Editing a nanobody against a Cytophagales response regulator

The starting design is a 113-residue nanobody that sets all three binding loops, CDR1 to CDR3, against helices and loops of its target, a response regulator from Cytophagales.

Target: MRTLLIIEDNTDIREGTVELLELAGFRVLSAPEGNTGLELIHKCKPDLVFCDVLMPGLSGYDVLTSIRRTVEFQDLPFYFISALAEPIDERRGLELGAMGYLKKPYTEDDLLNSINREFSSPGQHT

Starting design: QVQLQESGGGLVQAGGSLRLSCAASGNTYSYLRVGWYRQAPGKEREFVAAIGILGETDYADSVKGRFTISRDNAKNTVYLQMNSLKPEDTAVYYCASRRGRYWGQGTQVTVSS

Co-folded model of the target and the binder:
Amino acid sequence: MRTLLIIEDNTDIREGTVELLELAGFRVLSAPEGNTGLELIHKCKPDLVFCDVLMPGLSGYDVLTSIRRTVEFQDLPFYFISALAEPIDERRGLELGAMGYLKKPYTEDDLLNSINREFSSPGQHT
Amino acid sequence: QVQLQESGGGLVQAGGSLRLSCAASGNTYSYLRVGWYRQAPGKEREFVAAIGILGETDYADSVKGRFTISRDNAKNTVYLQMNSLKPEDTAVYYCASRRGRYWGQGTQVTVSS
Repeated sequence: MRTLLIIEDNTDIREGTVELLELAGFRVLSAPEGNTGLELIHKCKPDLVFCDVLMPGLSGYDVLTSIRRTVEFQDLPFYFISALAEPIDERRGLELGAMGYLKKPYTEDDLLNSINREFSSPGQHT
Repeated sequence: QVQLQESGGGLVQAGGSLRLSCAASGNTYSYLRVGWYRQAPGKEREFVAAIGILGETDYADSVKGRFTISRDNAKNTVYLQMNSLKPEDTAVYYCASRRGRYWGQGTQVTVSS
């Protein structure tokens, strides 16, 4: 069973996303802000993170920078969730090592496609 | 969709140097942590060095002080500078991204006595 972490300060969005992904068959952890999110990453070592960009305190960029500087999490799949989907903002996240952005509002398919992309078998010579 | 291609291998005398390159095709940022691994005949593949997307490095004890890993994200390329080479460094060298999610084809390094 894959473990997902959702870092999102809006309670309705966070709880709705957790319920949706639990019904899809995942173990889901959630955090209302970046510091708790970092604690859960280190303690629980999720298989993938969805993290809001704009949050009080630590931003999604701060969370991503922290885990990419930690050897254990340099390959942890990390997706931003944001209403800020301009090309320059997406490039900034990708340069820090995000796998992509999900624009708000997102659908169940947006989440599942990102998850499936990361956990499907990669081609070695394709 | 990610392809890795090693280059720079060859035959070198003990004490010599080689620089390996790992060029990647596709999206620059999908490579994240890139590492070098090596496999001598009849032995298991072993870790040599790795570098994260923000430049943090890690080395096997057997190569510390002799090998230097670096990356140029604008060119999608990771380099392994190998100095003070020893016959024990003889192996096929592979680059891999994301701890082995993607592998290159390998390049032979042979260090003669």

Numbering runs sequentially along each chain, without an antibody numbering scheme. The binder's Leu32, Ile53 and Leu54 gather around target Arg68, while binder Arg33 hydrogen-bonds to target Gln74. In CDR3, Arg98 and Arg99 form salt bridges with target Glu118 and Asp75, respectively. All structures and binding changes here are computed rather than measured.

What does R33K do in CDR1?

Prediction: It comes out far behind the starting design, and the variant cannot be placed reliably. Binder Arg33 lies against target Gln74 and hydrogen-bonds to it. Lysine keeps the charge but lacks arginine's flat guanidinium group, which may be what suits that amide.

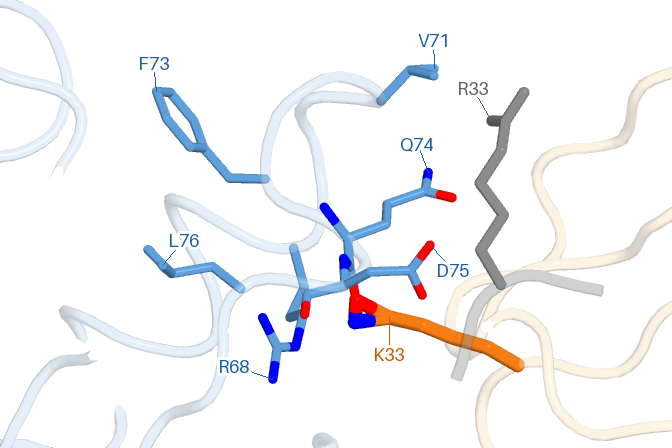
R33K near target Gln74 and Asp75, with the old side chain gray, the new one orange and target residues blue. Dashes in these pictures mark polar contacts in a single prediction; some don't hold up in repeat predictions, and the text doesn't count them.

How do G52Q and I53T fare together in CDR2?

Prediction: They are expected to hurt badly, leaving the binding position uncertain. Binder Gly52 grazes target Gln74, and Ile53 rests against the target's Arg68 and Gly97. Glutamine could crowd the loop and threonine offers less nonpolar surface, but their effects cannot be separated.

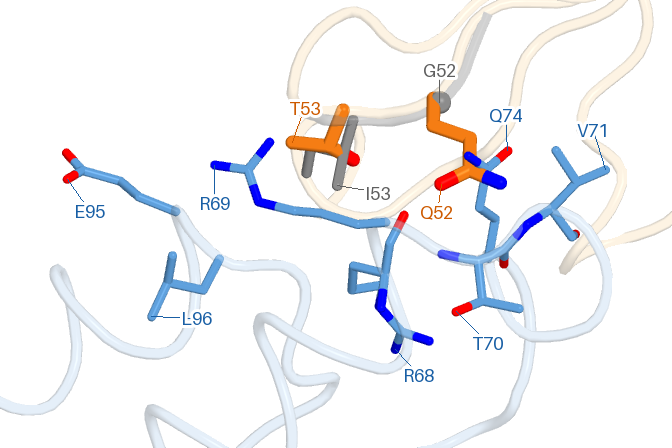
G52Q and I53T laid onto the earlier pose, near target Arg68 and Gln74.

What follows from L32R with I53L?

Prediction: The variant falls far behind, with no dependable placement. Binder Leu32 and Ile53 both contact target Arg68 and Gly97. A new arginine might be repelled by Arg68, or leucine's different branching might spoil the fit.

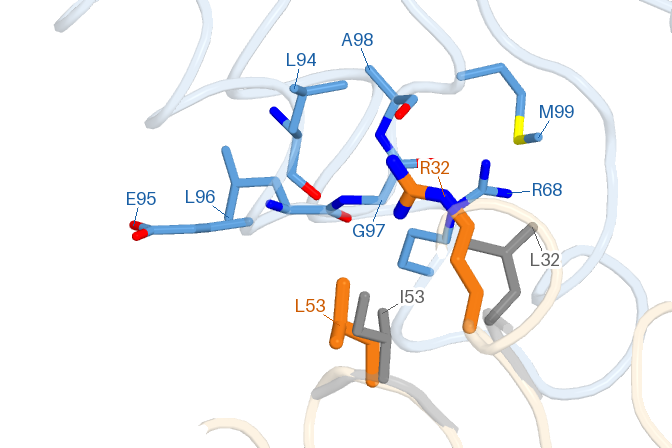
L32R and I53L overlaid on the earlier pose, beside target Arg68, Gly97 and Met99.

What is the effect of E56T in CDR2?

Prediction: It comes out ahead and becomes the best design so far. Binder Glu56 simply rests against target Arg69. Threonine keeps that contact and hydrogen-bonds to the Arg69 backbone, while its own backbone bonds to target Gln74. These bonds plausibly explain the gain, although contacts elsewhere also come and go.

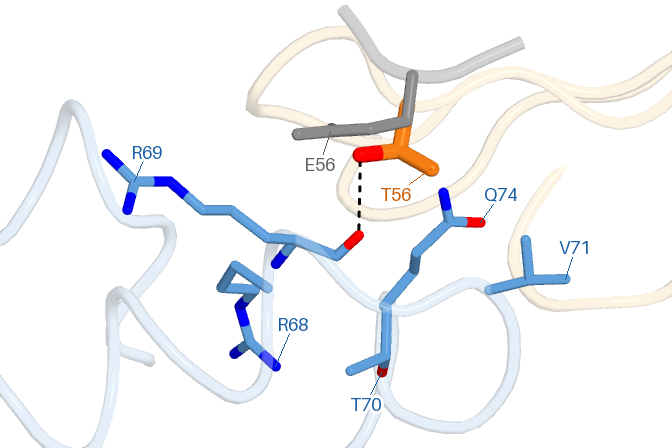
E56T beside target Arg69, Val71 and Gln74.

With Thr56 in the binder, how do S30D and D58E fare?

Prediction: The pair is expected to help, and both edits are carried forward. Binder position 30 has no lasting target contact before or after, and position 58 meets target Val71 either way. Binder Arg101 even loses its packing and backbone hydrogen bond at target Glu118, so the contacts do not explain the gain.

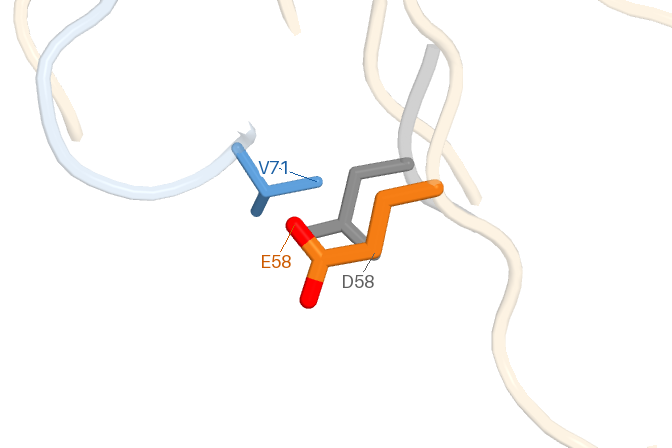
D58E next to target Val71.

What happens with T56N?

Prediction: It lands far behind the best design so far. Binder Thr56 hydrogen-bonds to target Arg69 and Gln74, whereas asparagine only brushes them and Arg68. The pose shifts, and binder Leu54 loses target Thr65 and Leu96. A small polar side chain is apparently not enough to keep CDR2 seated.

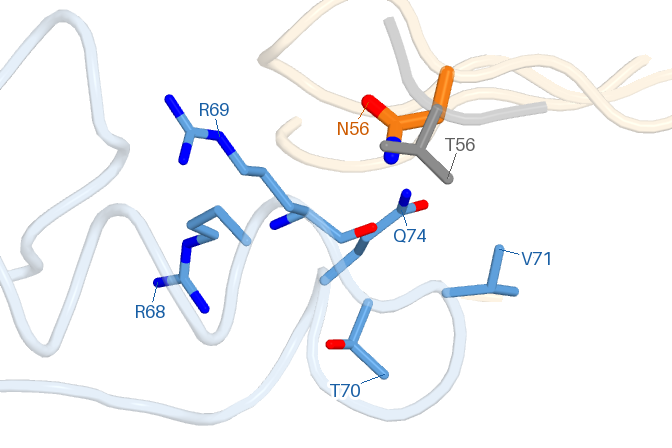
T56N with target Arg68, Arg69 and Gln74.

How does a variant with L32I, G52L, I53L and R101M compare?

Prediction: It trails by a wide margin and has no trustworthy pose. Methionine cannot reproduce binder Arg101's salt bridge to target Glu118 and is a poor substitute in its hydrogen bond to target His125. The other edits reshape or enlarge residues facing target Gly97, Gln74 and Arg68, so any could contribute.

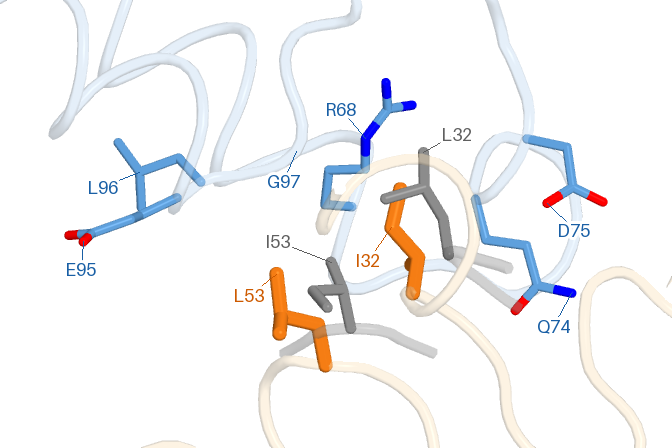
L32I and I53L near target Arg68 and Gly97.

What does R33K do in the best design so far?

Prediction: It is again expected to hurt greatly. Binder Lys33 lies against target Gln74 and Asp75 but lacks arginine's hydrogen bond to Gln74. Binder Arg99 also trades its bond to the backbone of target Val71 for one to Asp75. Positive charge alone seems insufficient at position 33.

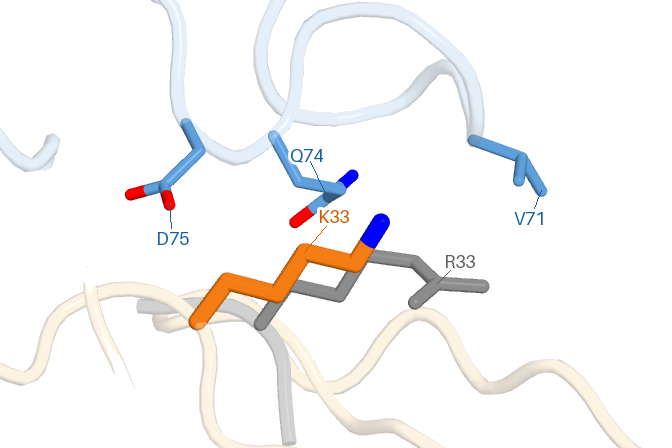
R33K beside target Val71, Gln74 and Asp75.

What comes of pairing R33L with L54D?

Prediction: The variant comes out far behind, its placement unresolved. Leucine at binder position 33 has no side-chain donor for target Gln74. Binder Leu54 nestles among target Thr65, Arg68, Arg69 and Leu96. Those arginines offer hydrocarbon stems as well as charge, which may suit leucine better than aspartate, though this pair does not isolate L54D.

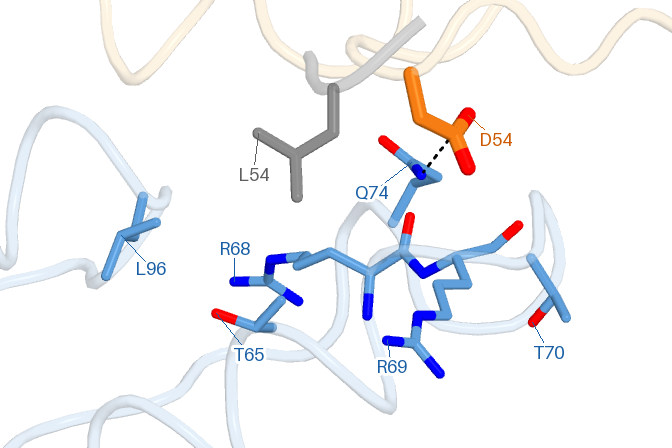
L54D among target Thr65, Arg68, Arg69 and Leu96.

Where do Y29F, R33I, L54I and T57V leave the design?

Prediction: They put it far behind, without a credible pose. Isoleucine cannot make binder Arg33's side-chain bond to target Gln74, a likely cost given R33K. Yet the other edits alter residues facing target Met99, the Leu96 patch and, lightly, Val71, so the cause stays open.

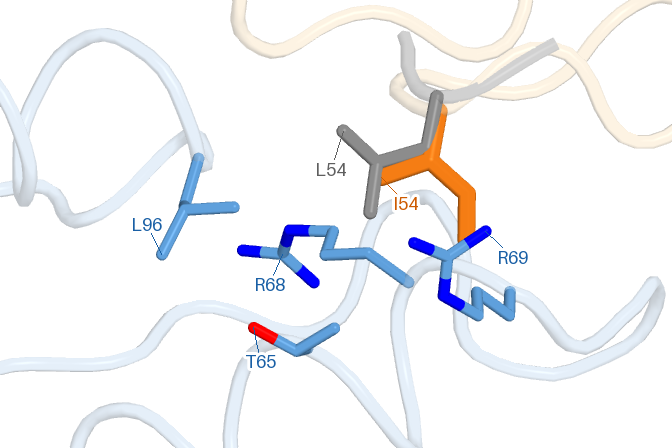
L54I laid onto the earlier pose, with target Thr65, Arg68, Arg69 and Leu96.

What about Y29W, L32M, G52D and T56G together?

Prediction: A large loss is expected, and the new contacts cannot be modelled reliably. Binder Tyr29 and Leu32 contact target Met99 and Gly97, respectively, and their replacements change bulk and shape. Aspartate adds charge near target Gln74, while glycine removes the hydroxyl that bonds to target Arg69 and may loosen CDR2. No single edit can be blamed.

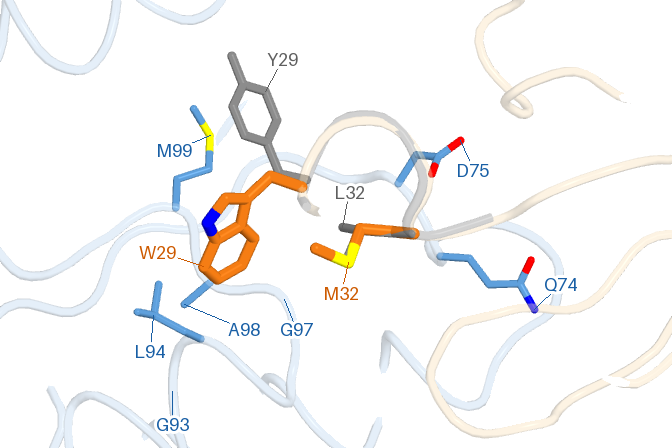
Y29W and L32M overlaid on the earlier pose, near target Leu94, Gly97 and Met99.

How does R33K fare alongside R98G in CDR3?

Prediction: The pair finishes far behind. Binder Lys33 contacts target Asp75 instead of bonding to Gln74, and binder Gly98 loses the salt bridge to target Glu118. Binder Arg99 picks up a bridge to Glu118 but lets go of the target's Val71 backbone, apparently too little compensation. Because R33K hurts alone, the share due to R98G is unclear.

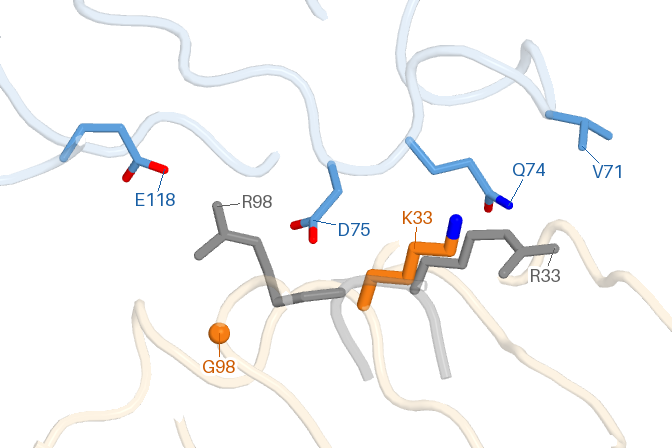
R33K and R98G with target Gln74, Asp75 and Glu118.

What results from Y29R, V34T, T56D and E58D?

Prediction: The variant comes out ahead, and all four edits enter the best design so far. Binder Arg29 contacts target Met99 as tyrosine does, and position 34 still makes no steady contact. Binder Asp56 stays against target Arg69 without threonine's hydrogen bonds, while the restored Asp58 only skims target Val71. Binder Arg101 regains its bond to the target's Glu118 backbone. A short acidic side chain may suit the positive Arg69, but no edit can be credited alone.

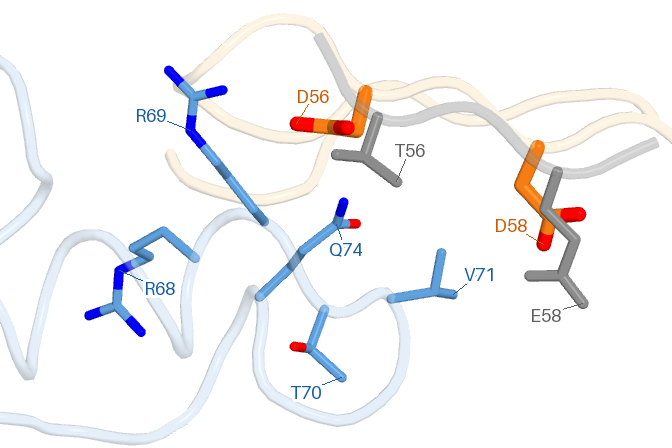
T56D and E58D near target Arg69, Val71 and Gln74.

How do I51A, G52R, I53L and L54F affect the design?

Prediction: They are expected to hurt severely, and no clear pose emerges. Binder Ile51 and Gly52 lightly touch target Gln74, while Ile53 and Leu54 fit against the target's Arg68 and Leu96. Arginine and phenylalanine could overfill this area, with arginine also adding charge near an already positive patch.

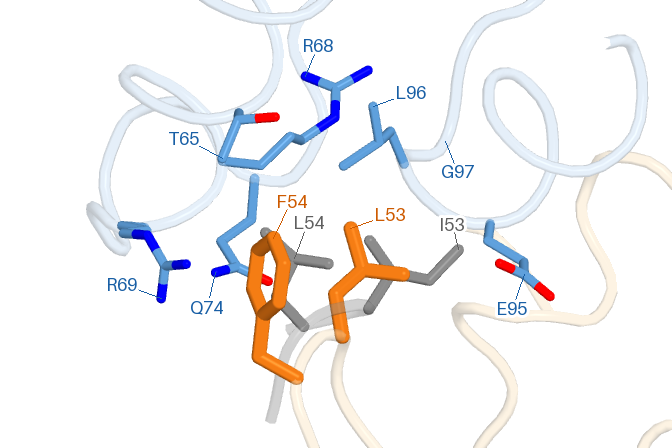
L54F and I53L beside target Thr65, Arg68, Arg69 and Leu96.

What does Y31F do in CDR1?

Prediction: It moves ahead and is kept. The edit removes a hydroxyl from a ring that makes no steady target contact in either form. Elsewhere, binder Asp56 gains a backbone bond to target Gln74, and binder Arg99 settles against target Asp75 as binder Arg33 loses its backbone bond there. The benefit is presumably indirect.

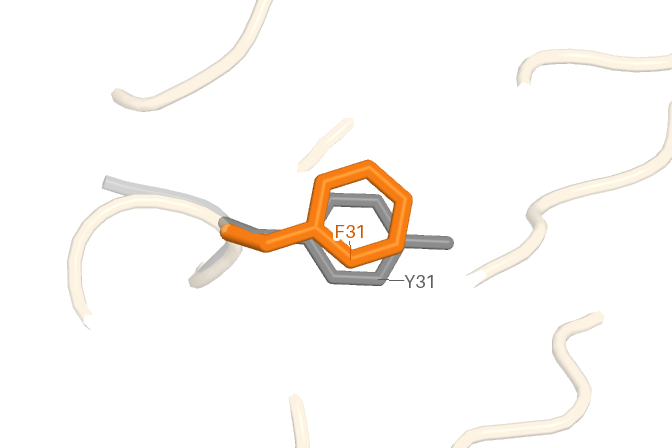
Y31F, with no target residue close enough to be drawn.

What is the effect of R98V?

Prediction: It drops far behind. Binder Arg98 lies along target Asp75 and forms a salt bridge with Glu118, whereas short, uncharged valine scarcely reaches Asp75. Binder Arg99 also loses its links to the target's Val71 backbone and Asp75 charge, and binder Asp56 its bond to target Gln74. This suggests that Arg98 supports a wider polar network.

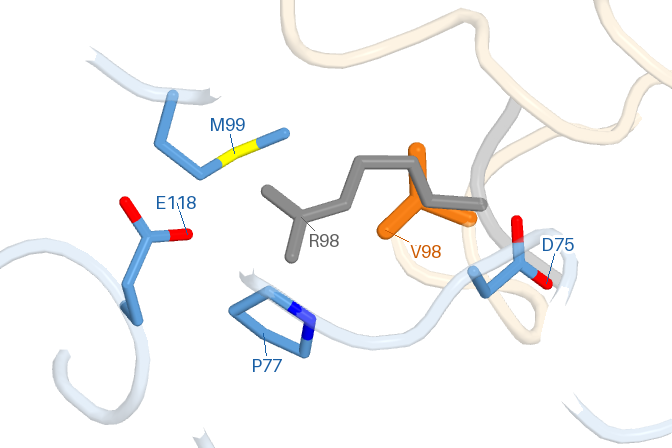
R98V near target Asp75, Pro77 and Glu118.

The best design overall is the Y31F variant, far ahead of the start in the prediction and with a confidently modelled interface. It carries Y29R, S30D, Y31F, V34T and E56D.

Final design: QVQLQESGGGLVQAGGSLRLSCAASGNTRDFLRTGWYRQAPGKEREFVAAIGILGDTDYADSVKGRFTISRDNAKNTVYLQMNSLKPEDTAVYYCASRRGRYWGQGTQVTVSS

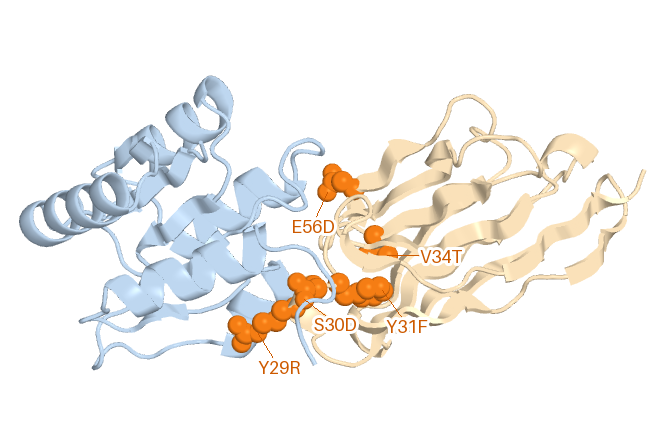
The final complex, with the target pale blue, the binder pale orange and side chains that differ from the start as orange spheres.

Against this target, the predictions favor a binder with well-placed arginines. Arg33 hydrogen-bonds to target Gln74, Arg98 pairs with target Glu118, Arg99 pairs with target Asp75, and Arg101 bonds to the target backbone at Arg117, Glu118 and Ser120. Single edits support Arg33 and Arg98 most directly, and even lysine falls well short at 33. Binder Arg29 adds a bond to the backbone of target Met99, though its separate value is untested.

The predictions also favor keeping the binder's aliphatic Leu32, Ile53 and Leu54 against the target surface around Arg68, Leu96 and Gly97, with glycine at 52, although that evidence comes only from combined edits. At binder position 56, beside target Arg69, threonine helps and aspartate is compatible with further gains. The changes to avoid are asparagine at 56, replacing Arg33 or Arg98, and reshaping several of the nonpolar contacts at once.